Biochemist: The target is a bacterial head-tail adaptor protein.

Target sequence: MSIKLNHFIELFRVEQETDPDGFPVERDVFLASVRAYREDRYGSETWKNRSLFSTATTLFRIRRVPGITLDTRCVVVTEDGRHNILSVEDIRRKGLYWEILAERVDTEGVVKDG

Starting binder: PSEEETEEYRKMLIRFYNKAALYLQNIRHRLSPKDLRKFTEIVEAMRETVEKFLEAAKKGDDKEILKRAREMRKLAKEHNEHADEVYENQ

This is the structural model for those sequences.
């Protein structure tokens, strides 16, 4: 099966720091820029079989990147936004491809100053 | 409190709420159901505290203004202690 990796994405690890008020602040640490297959959640049969994560919006599939580890502390950034990684799977346990299930980050619910 | 002091409290309460809400948005996919409930309860309590503070400020109710400012500081401490605890258990 041929997978077309025709989208560019950026991968980051999120690290946590403490600000002057004592609050946790997250900082994105760049890991890699890679090509990815991308599938959005719209009536796809693939999505029906992967409904374990009800908040998932996007599936990414990439070649494994030597030297990095992806998990739920990582994020995918694309031209249309930031996505939290919900799960990462090694496709058929062959160590060649990772399948990333992700959710788009929503900024609603934050009280604005102005 | 003076009008200037009330404005500084208002900025603090809104700032604390926004930081907690953003943090929850960023981490909720990594939280256990128990931790998700706890962070959600704190953020909701912070939102209510902001609302009550704003009402008190409109009325000039100085006792209520100070009460809500103290409440927000307590909620922030609770939030930040729990956030540290969760992060250390990663």
């Amino acid at each position: 099966m041929s997978i077309k990796l025709n989208h560019f994405i950026e991968l980051f690890r999120v690290e946590q720091e403490t600000d002057p008020d004592g609050f946790p602040v997250e900082r994105d640490v760049f890991l890699a820029s890679v090509r990815a297959y991308r599938e959005d959640r719209y009536g796809s049969e693939t999505w029906k079989n992967r409904s374990l994560f009800s908040t998932a919006t996007t599936l990414f599939r990439i070649r494994r990147v030597p030297g990095i580890t992806l998990d739920t502390r990582c994020v995918v950034v694309t031209e249309d936004g930031r996505h939290n990684i919900l799960s990462v799977e090694d496709i058929r346990r062959k160590g060649l491809y990772w399948e990333i299930l992700a959710e788009r980050v929503d900024t609603e619910g934050v009280v604005k100053d102005g | 409190p003076s009008e200037e002091e009330t404005e500084e409290y208002r900025k603090m309460l809104i700032r604390f709420y926004n930081k907690a809400a953003l943090y929850l948005q960023n981490i909720r996919h990594r939280l256990s159901p128990k931790d998700l409930r706890k962070f959600t309860e704190i953020v909701e309590a912070m939102r209510e505290t902001v609302e009550k503070f704003l009402e008190a400020a409109k009325k000039g109710d100085d006792k209520e203004i100070l009460k809500r400012a103290r409440e927000m500081r307590k909620l922030a401490k609770e939030h930040n202690e729990h956030a540290d605890e969760v992060y250390e258990n990663q």

Structural biologist: Nothing here is measured: the structures and all effects on binding are computed predictions.

Biochemist: The first trial is Y23H+Q25N+N26R+E51D. How does it fare?

Structural biologist: It scores above the start and becomes the best design so far. In the binder's first helix, N25 gives up glutamine's packing against the target's V105 and D106, but keeps a hydrogen bond to the D106 backbone and adds a backbone hydrogen bond with the target's N84. R26 lies against the target's R82 despite their like charges. H23 still touches target P24 but loses target Q16, and D51 makes no lasting contact. Binder R28 also gains a salt bridge to target E103. No single mutation can take the credit.

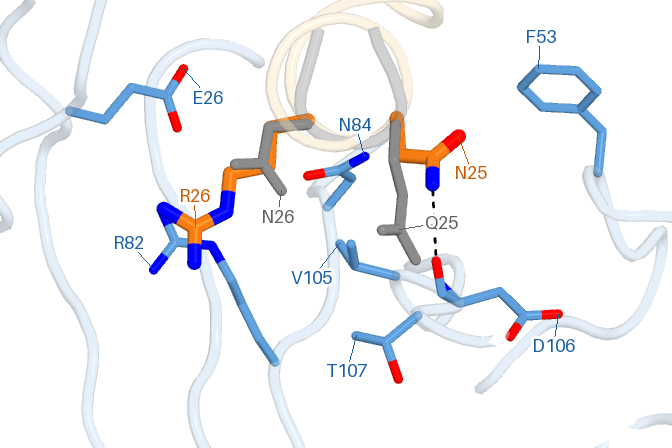
Q25N and N26R near target R82, N84, V105 and D106, with old side chains gray, new ones orange and target residues blue. Throughout, dashed lines are the polar contacts of just the one model drawn; some don't hold up in repeat predictions, and the text doesn't count them.

Biochemist: What about N25V+R26L+R30N+R47Q?

Structural biologist: The modelled interaction gets much weaker. The binder shifts, and position 25 loses its hydrogen bonds. R30 had a salt bridge to the target's E26 and a hydrogen bond to its T72 backbone; the shorter, neutral asparagine only grazes T72. Q47, in the second helix, lets go of target V111. New packing by V25 and L26 apparently cannot compensate.

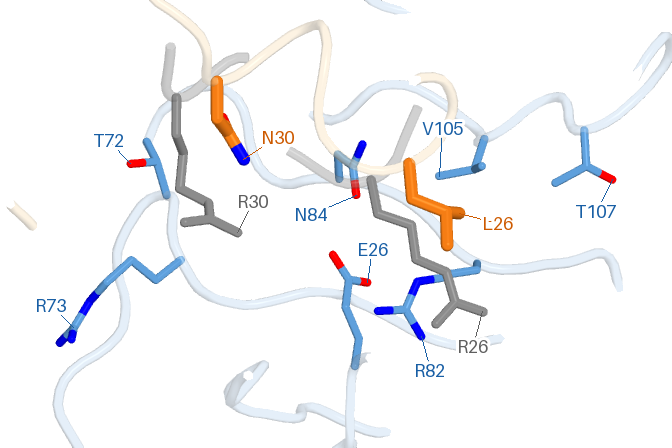
R26L and R30N with target E26, T72, R73 and R82.

Biochemist: And Y87R alone, in the third helix?

Structural biologist: It scores about level and is not kept. Arginine rests against the target's Q16 as tyrosine did, so a ring seems unnecessary there. The salt bridges from binder R28 and R30 disappear without evident cost.

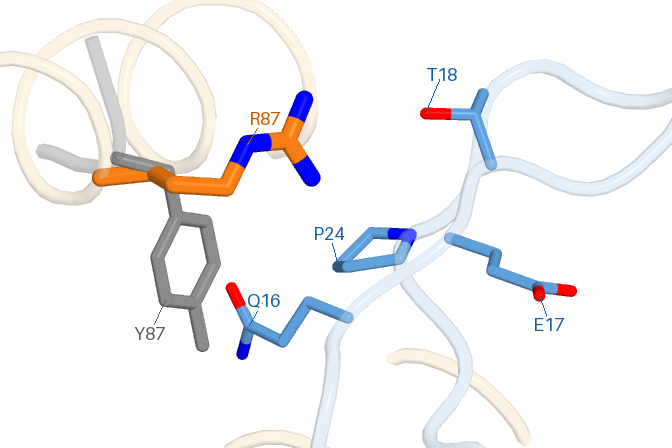
Y87R beside target Q16, E17, T18 and P24.

Biochemist: Next is L24Q+R26E+R28K+R30E.

Structural biologist: The calculation strongly disfavors it and cannot place the binder reliably. Glutamate at 26 might seem a natural partner for the target's R82, but glutamate at 30 would face the target's acidic E26, replacing attraction with repulsion. That is a possible cause, though the other mutations may contribute.

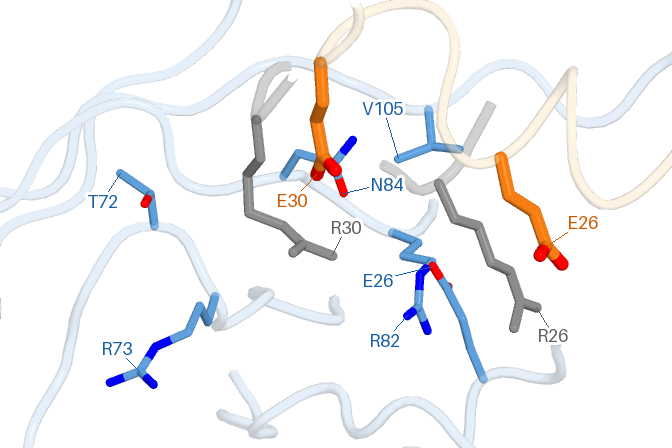
R26E and R30E with target E26, T72, R73 and R82.

Biochemist: What happens with R10H+K19F+H23V+H79F?

Structural biologist: It scores far below the best design so far, with no trustworthy binding mode. K19 formed salt bridges to the target's D19 and D21, and R10 to its D113; phenylalanine cannot do that, and histidine is mostly uncharged. The histidines that met target P24 are replaced too, so several contacts are at risk together.

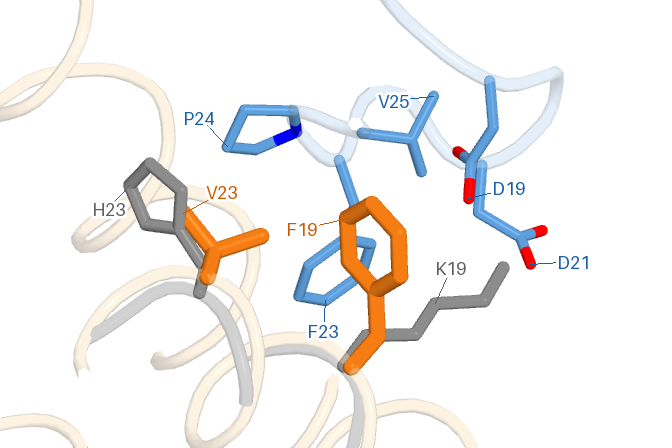
K19F and H23V, overlaid on the earlier pose, near target D19, D21, F23 and P24.

Biochemist: How about F16Y+L22I+H23Y+Y87R?

Structural biologist: The modelled interaction gets stronger, and all four are carried forward. The restored Y23 again reaches the target's Q16, hydrogen bonding to it while lying against Q16 and P24. I22 meets target V110, where leucine had no stable partner. Y16 keeps the ring contacts with target D21 and F23, and R87 stays against Q16. Binder R28 loses its salt bridge. The added contacts at 22 and 23 could explain the gain, but neither is isolated.

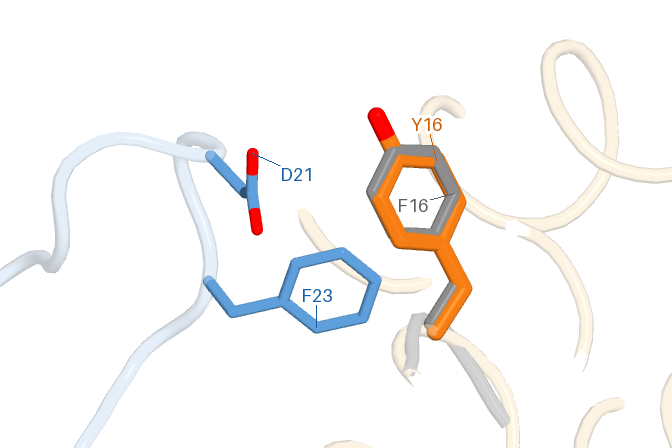
F16Y beside target D21 and F23.

Biochemist: Then comes Y16R+A83R+R87M+Q90R.

Structural biologist: This scores far lower, and the binder's placement is uncertain. It removes the ring beside the target's F23 and puts a long side chain where little A83 met target P24. It also swaps Q90, which hydrogen bonded to target R73, for a like charge. Crowding and repulsion are both plausible.

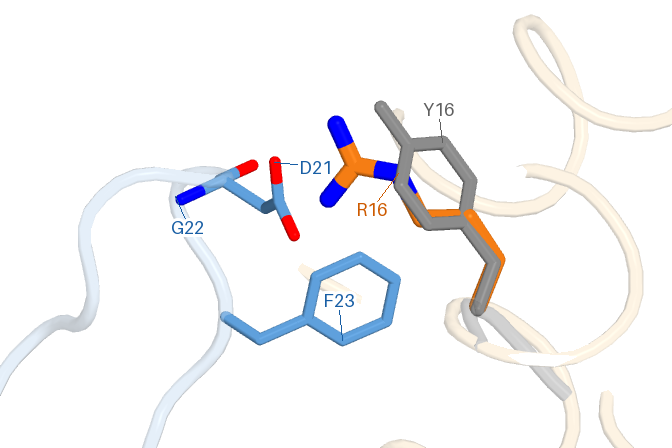
Y16R, superposed on the earlier pose, with target D21, G22 and F23.

Biochemist: And K11I+Y23N+A76M+R87E?

Structural biologist: It is heavily disfavored by the calculation, which finds no dependable arrangement. Asparagine is probably too short to span the target's Q16 and P24 as Y23 did, and methionine may crowd target F23 where A76 fitted. Position 11 had only a marginal contact, and the effect of reversing the charge at 87 cannot be separated out.

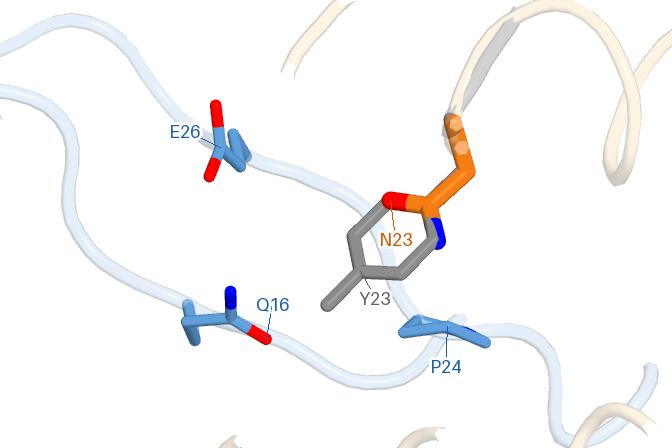
Y23N, set on the earlier pose, near target Q16, P24 and E26.

Biochemist: What does Y16L do by itself?

Structural biologist: It scores below the best design so far. Leucine still touches the target's F23 but no longer its D21. Binder K19 also stops packing against target D19, though binder N80 gains a hydrogen bond to the D21 backbone. I infer that a broad, flat ring covers this patch better than a branched aliphatic group.

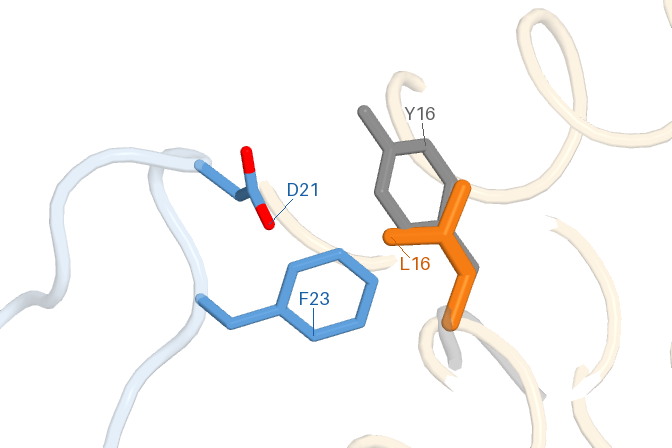
Y16L next to target D21 and F23.

Biochemist: And R37E, in the second helix?

Structural biologist: The calculation is essentially indifferent, so R37 stays. Neither side chain holds a contact with the target, which probably explains why the charge reversal is tolerated. Binder Y23 loses its packing against target Q16, with no clear penalty.

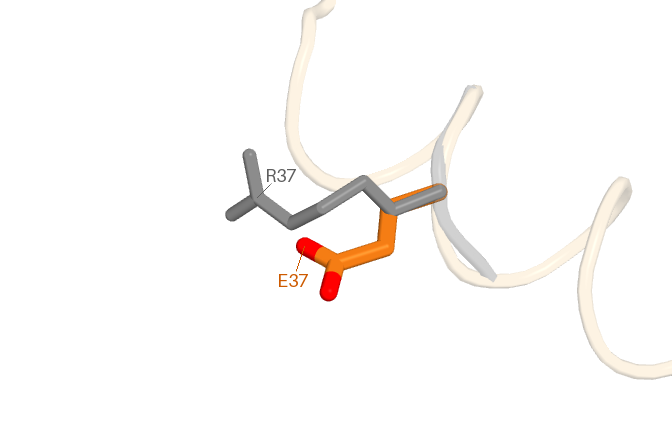
R37E, with no target residue near enough to draw.

Biochemist: What of Y16F+I22L+R47K+R87F?

Structural biologist: The modelled interaction gets weaker. F16, K47 and F87 keep their predecessors' partners on the target: D21 and F23, V111, and Q16, respectively. The clearest change is that L22 leaves target V110 and merely brushes T107. Isoleucine's branching may fit better here, but that remains an inference.

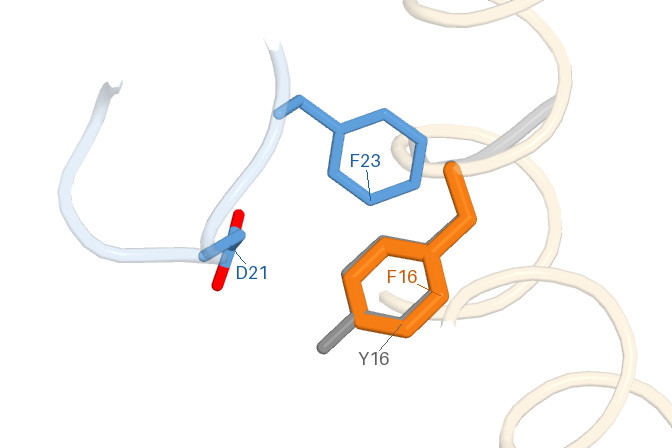
Y16F against target D21 and F23.

Biochemist: Next, I22E+M46I+A83E+R87K.

Structural biologist: It scores far below, and the model cannot settle how it docks. Glutamates replace the side chains meeting the target's V110 and P24, and charges are costly to bury against such nonpolar groups. That seems a likelier cause than the milder swaps at 46 and 87, although none is tested alone.

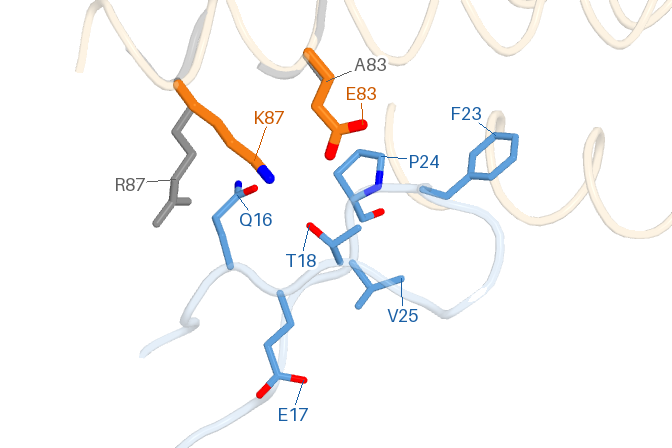
R87K and A83E, overlaid on the earlier pose, near target Q16, T18, F23 and P24.

Biochemist: How does Y16L+Y17V+R30E+A76R come out?

Structural biologist: The calculation disfavors it by a wide margin and offers no credible complex. Y16L already scores lower alone. Added to that, Y17's contacts with the target's G109 and V111 are put at risk, an acid again faces target E26, and a bulky arginine replaces the alanine against target F23.

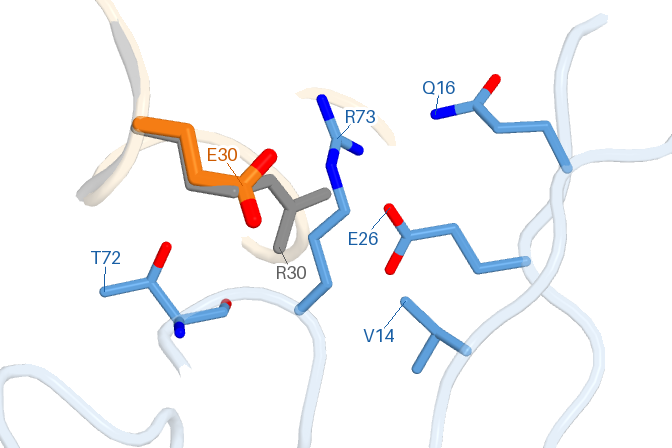
R30E, superposed on the earlier pose, with target E26, T72 and R73.

Biochemist: And R15M+N25R+R26W+H79V?

Structural biologist: It scores much lower, without a reliable docked position. Methionine cannot keep R15's salt bridge to the target's D21. Arginine and tryptophan add bulk around the site where N25 bonded to target N84 and D106, while valine removes the third-helix ring lying against target F23 and P24. Any of these could matter.

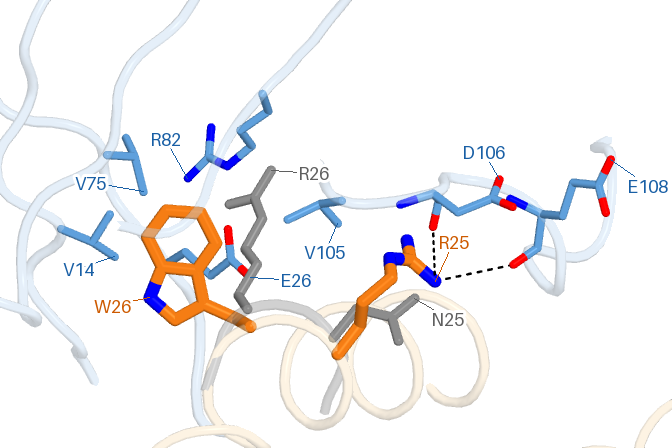
R26W and N25R near target E26, R82, V105, D106 and E108.

Biochemist: What about K38R?

Structural biologist: It scores about the same and is not adopted. This second-helix position keeps its positive charge and has no persistent target partner either way. Binder Y23's packing against target Q16 drops out here too, apparently harmlessly.

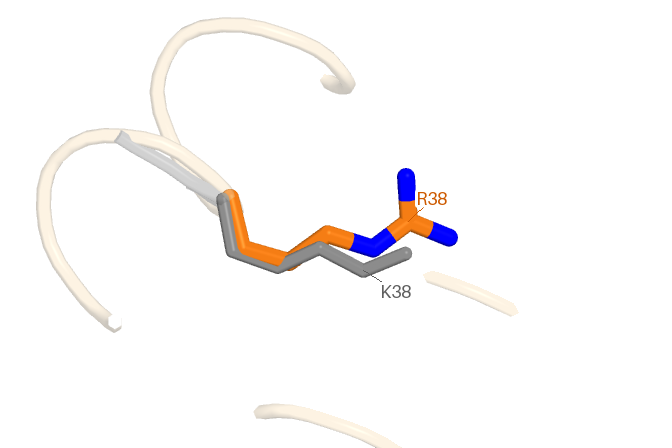
K38R, with no target residue within drawing range.

Biochemist: And Y17N, in the first helix?

Structural biologist: The calculation favors it, making this the best design so far. Asparagine keeps the hydrogen bond to the target's G109 backbone while giving up the ring's contact with V111. Meanwhile binder A21 settles against G109, and binder N25 gains a hydrogen bond to the target's E108 backbone. The smaller polar side chain may let this target loop lie closer along the helix.

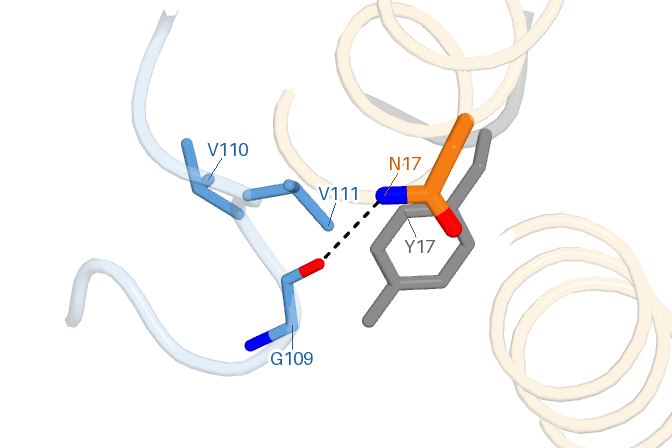
Y17N beside target G109, V110 and V111.

Biochemist: Then Y16F+N17F+R28Q+R30N?

Structural biologist: The modelled interaction gets far weaker. F17 touches the target's V111 but lacks the G109 hydrogen bond, and binder A21 loses G109 too. N30 abandons arginine's contacts with target E26, T72 and R73. F16 keeps its partners, and position 28 had little to lose. Binder Y23 and N25 also lose hydrogen bonds, and new contacts from binder N80 and R87 apparently fail to offset all this.

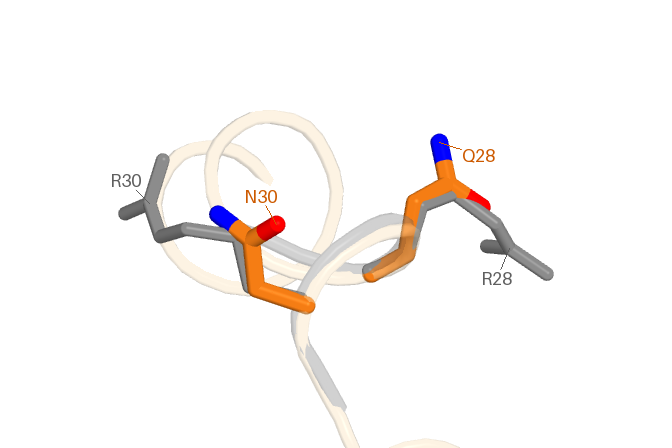
R30N and R28Q, with the old binder laid onto the new pose and no target residue close enough to show.

Biochemist: What does R10N do?

Structural biologist: It scores far below the best design so far. R10 only skims the target's G114 in this design, so its direct contact does not explain the drop. However, binder I14, N17 and N18 lose contacts with target V111, G109 and V110, respectively. The positive charge might help position that tail, which includes the acidic D113.

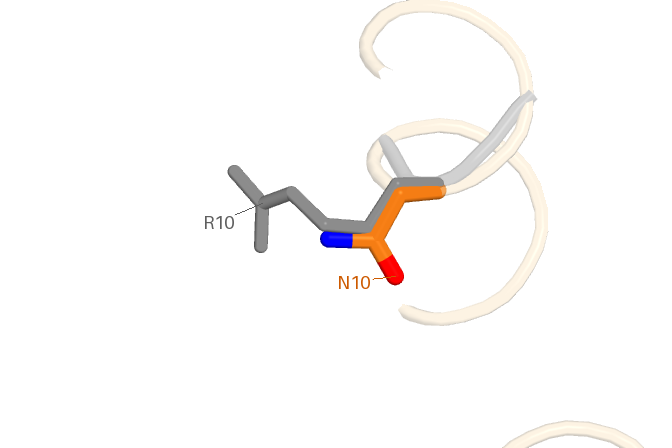
R10N, with the old binder superposed on the new pose and no target residue near enough to show.

Biochemist: And R15M+R30V+R87A+Q90L?

Structural biologist: It is strongly disfavored by the calculation, and the binding mode is unresolved. Nonpolar side chains cannot supply R15's salt bridge to the target's D21, R30's bridge to its E26 or Q90's hydrogen bond to its R73. R87 was only loosely engaged, so I suspect those other losses matter more.

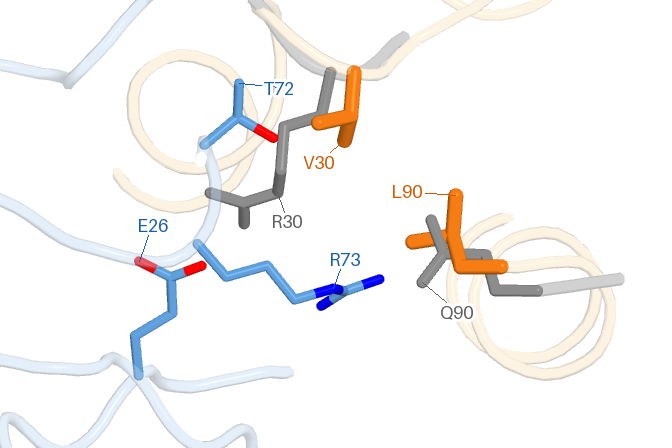
R30V and Q90L, overlaid on the earlier pose, near target E26, T72 and R73.

Biochemist: Which design is best overall?

Structural biologist: The one from the Y17N trial. It differs from the start by F16Y+Y17N+L22I+Q25N+N26R+E51D+Y87R and scores far above it, with a confidently predicted interface.

Final binder: PSEEETEEYRKMLIRYNNKAAIYLNRIRHRLSPKDLRKFTEIVEAMRETVDKFLEAAKKGDDKEILKRAREMRKLAKEHNEHADEVRENQ

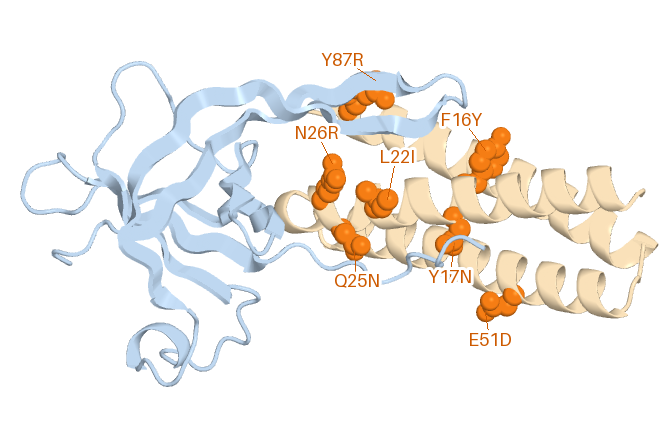
The final complex, with the target pale blue, the binder pale orange and side chains that differ from the start as orange spheres.

Biochemist: So what does this target want from a binder?

Structural biologist: The predictions favor a first helix that carries most of the interface, supported by the third. Around the target's D19 to P24, they favor an aromatic ring at binder position 16 and positive R15 and K19 facing the aspartates. Binder Y23 spans target Q16 and P24, although histidine appears in an improved design too. Binder M46, H79, N80 and the small A76 and A83 complete the packing around target F23 and P24.

Along the target's tail, they favor small hydrogen-bonding side chains: the binder's N17, N18 and N25 all bond to its backbone, while I14, A21 and R47 add packing. Binder R10 is worth keeping despite its slight contact. Nearby, binder H29 engages target T72, N84 and L86, and R30 reaches target E26, T72 and R73. Every variant replacing R30 scores far lower, though always with other mutations. Binder positions 37, 38 and 87 tolerate the single swaps tried.

The clearest things to avoid are leucine at 16 and asparagine at 10, each disfavored alone. On the less certain evidence of combined mutations, the predictions also argue against acids at 22 or 30, bulky or charged residues at 76 and 83, and removing the positive charges that face the target's aspartates.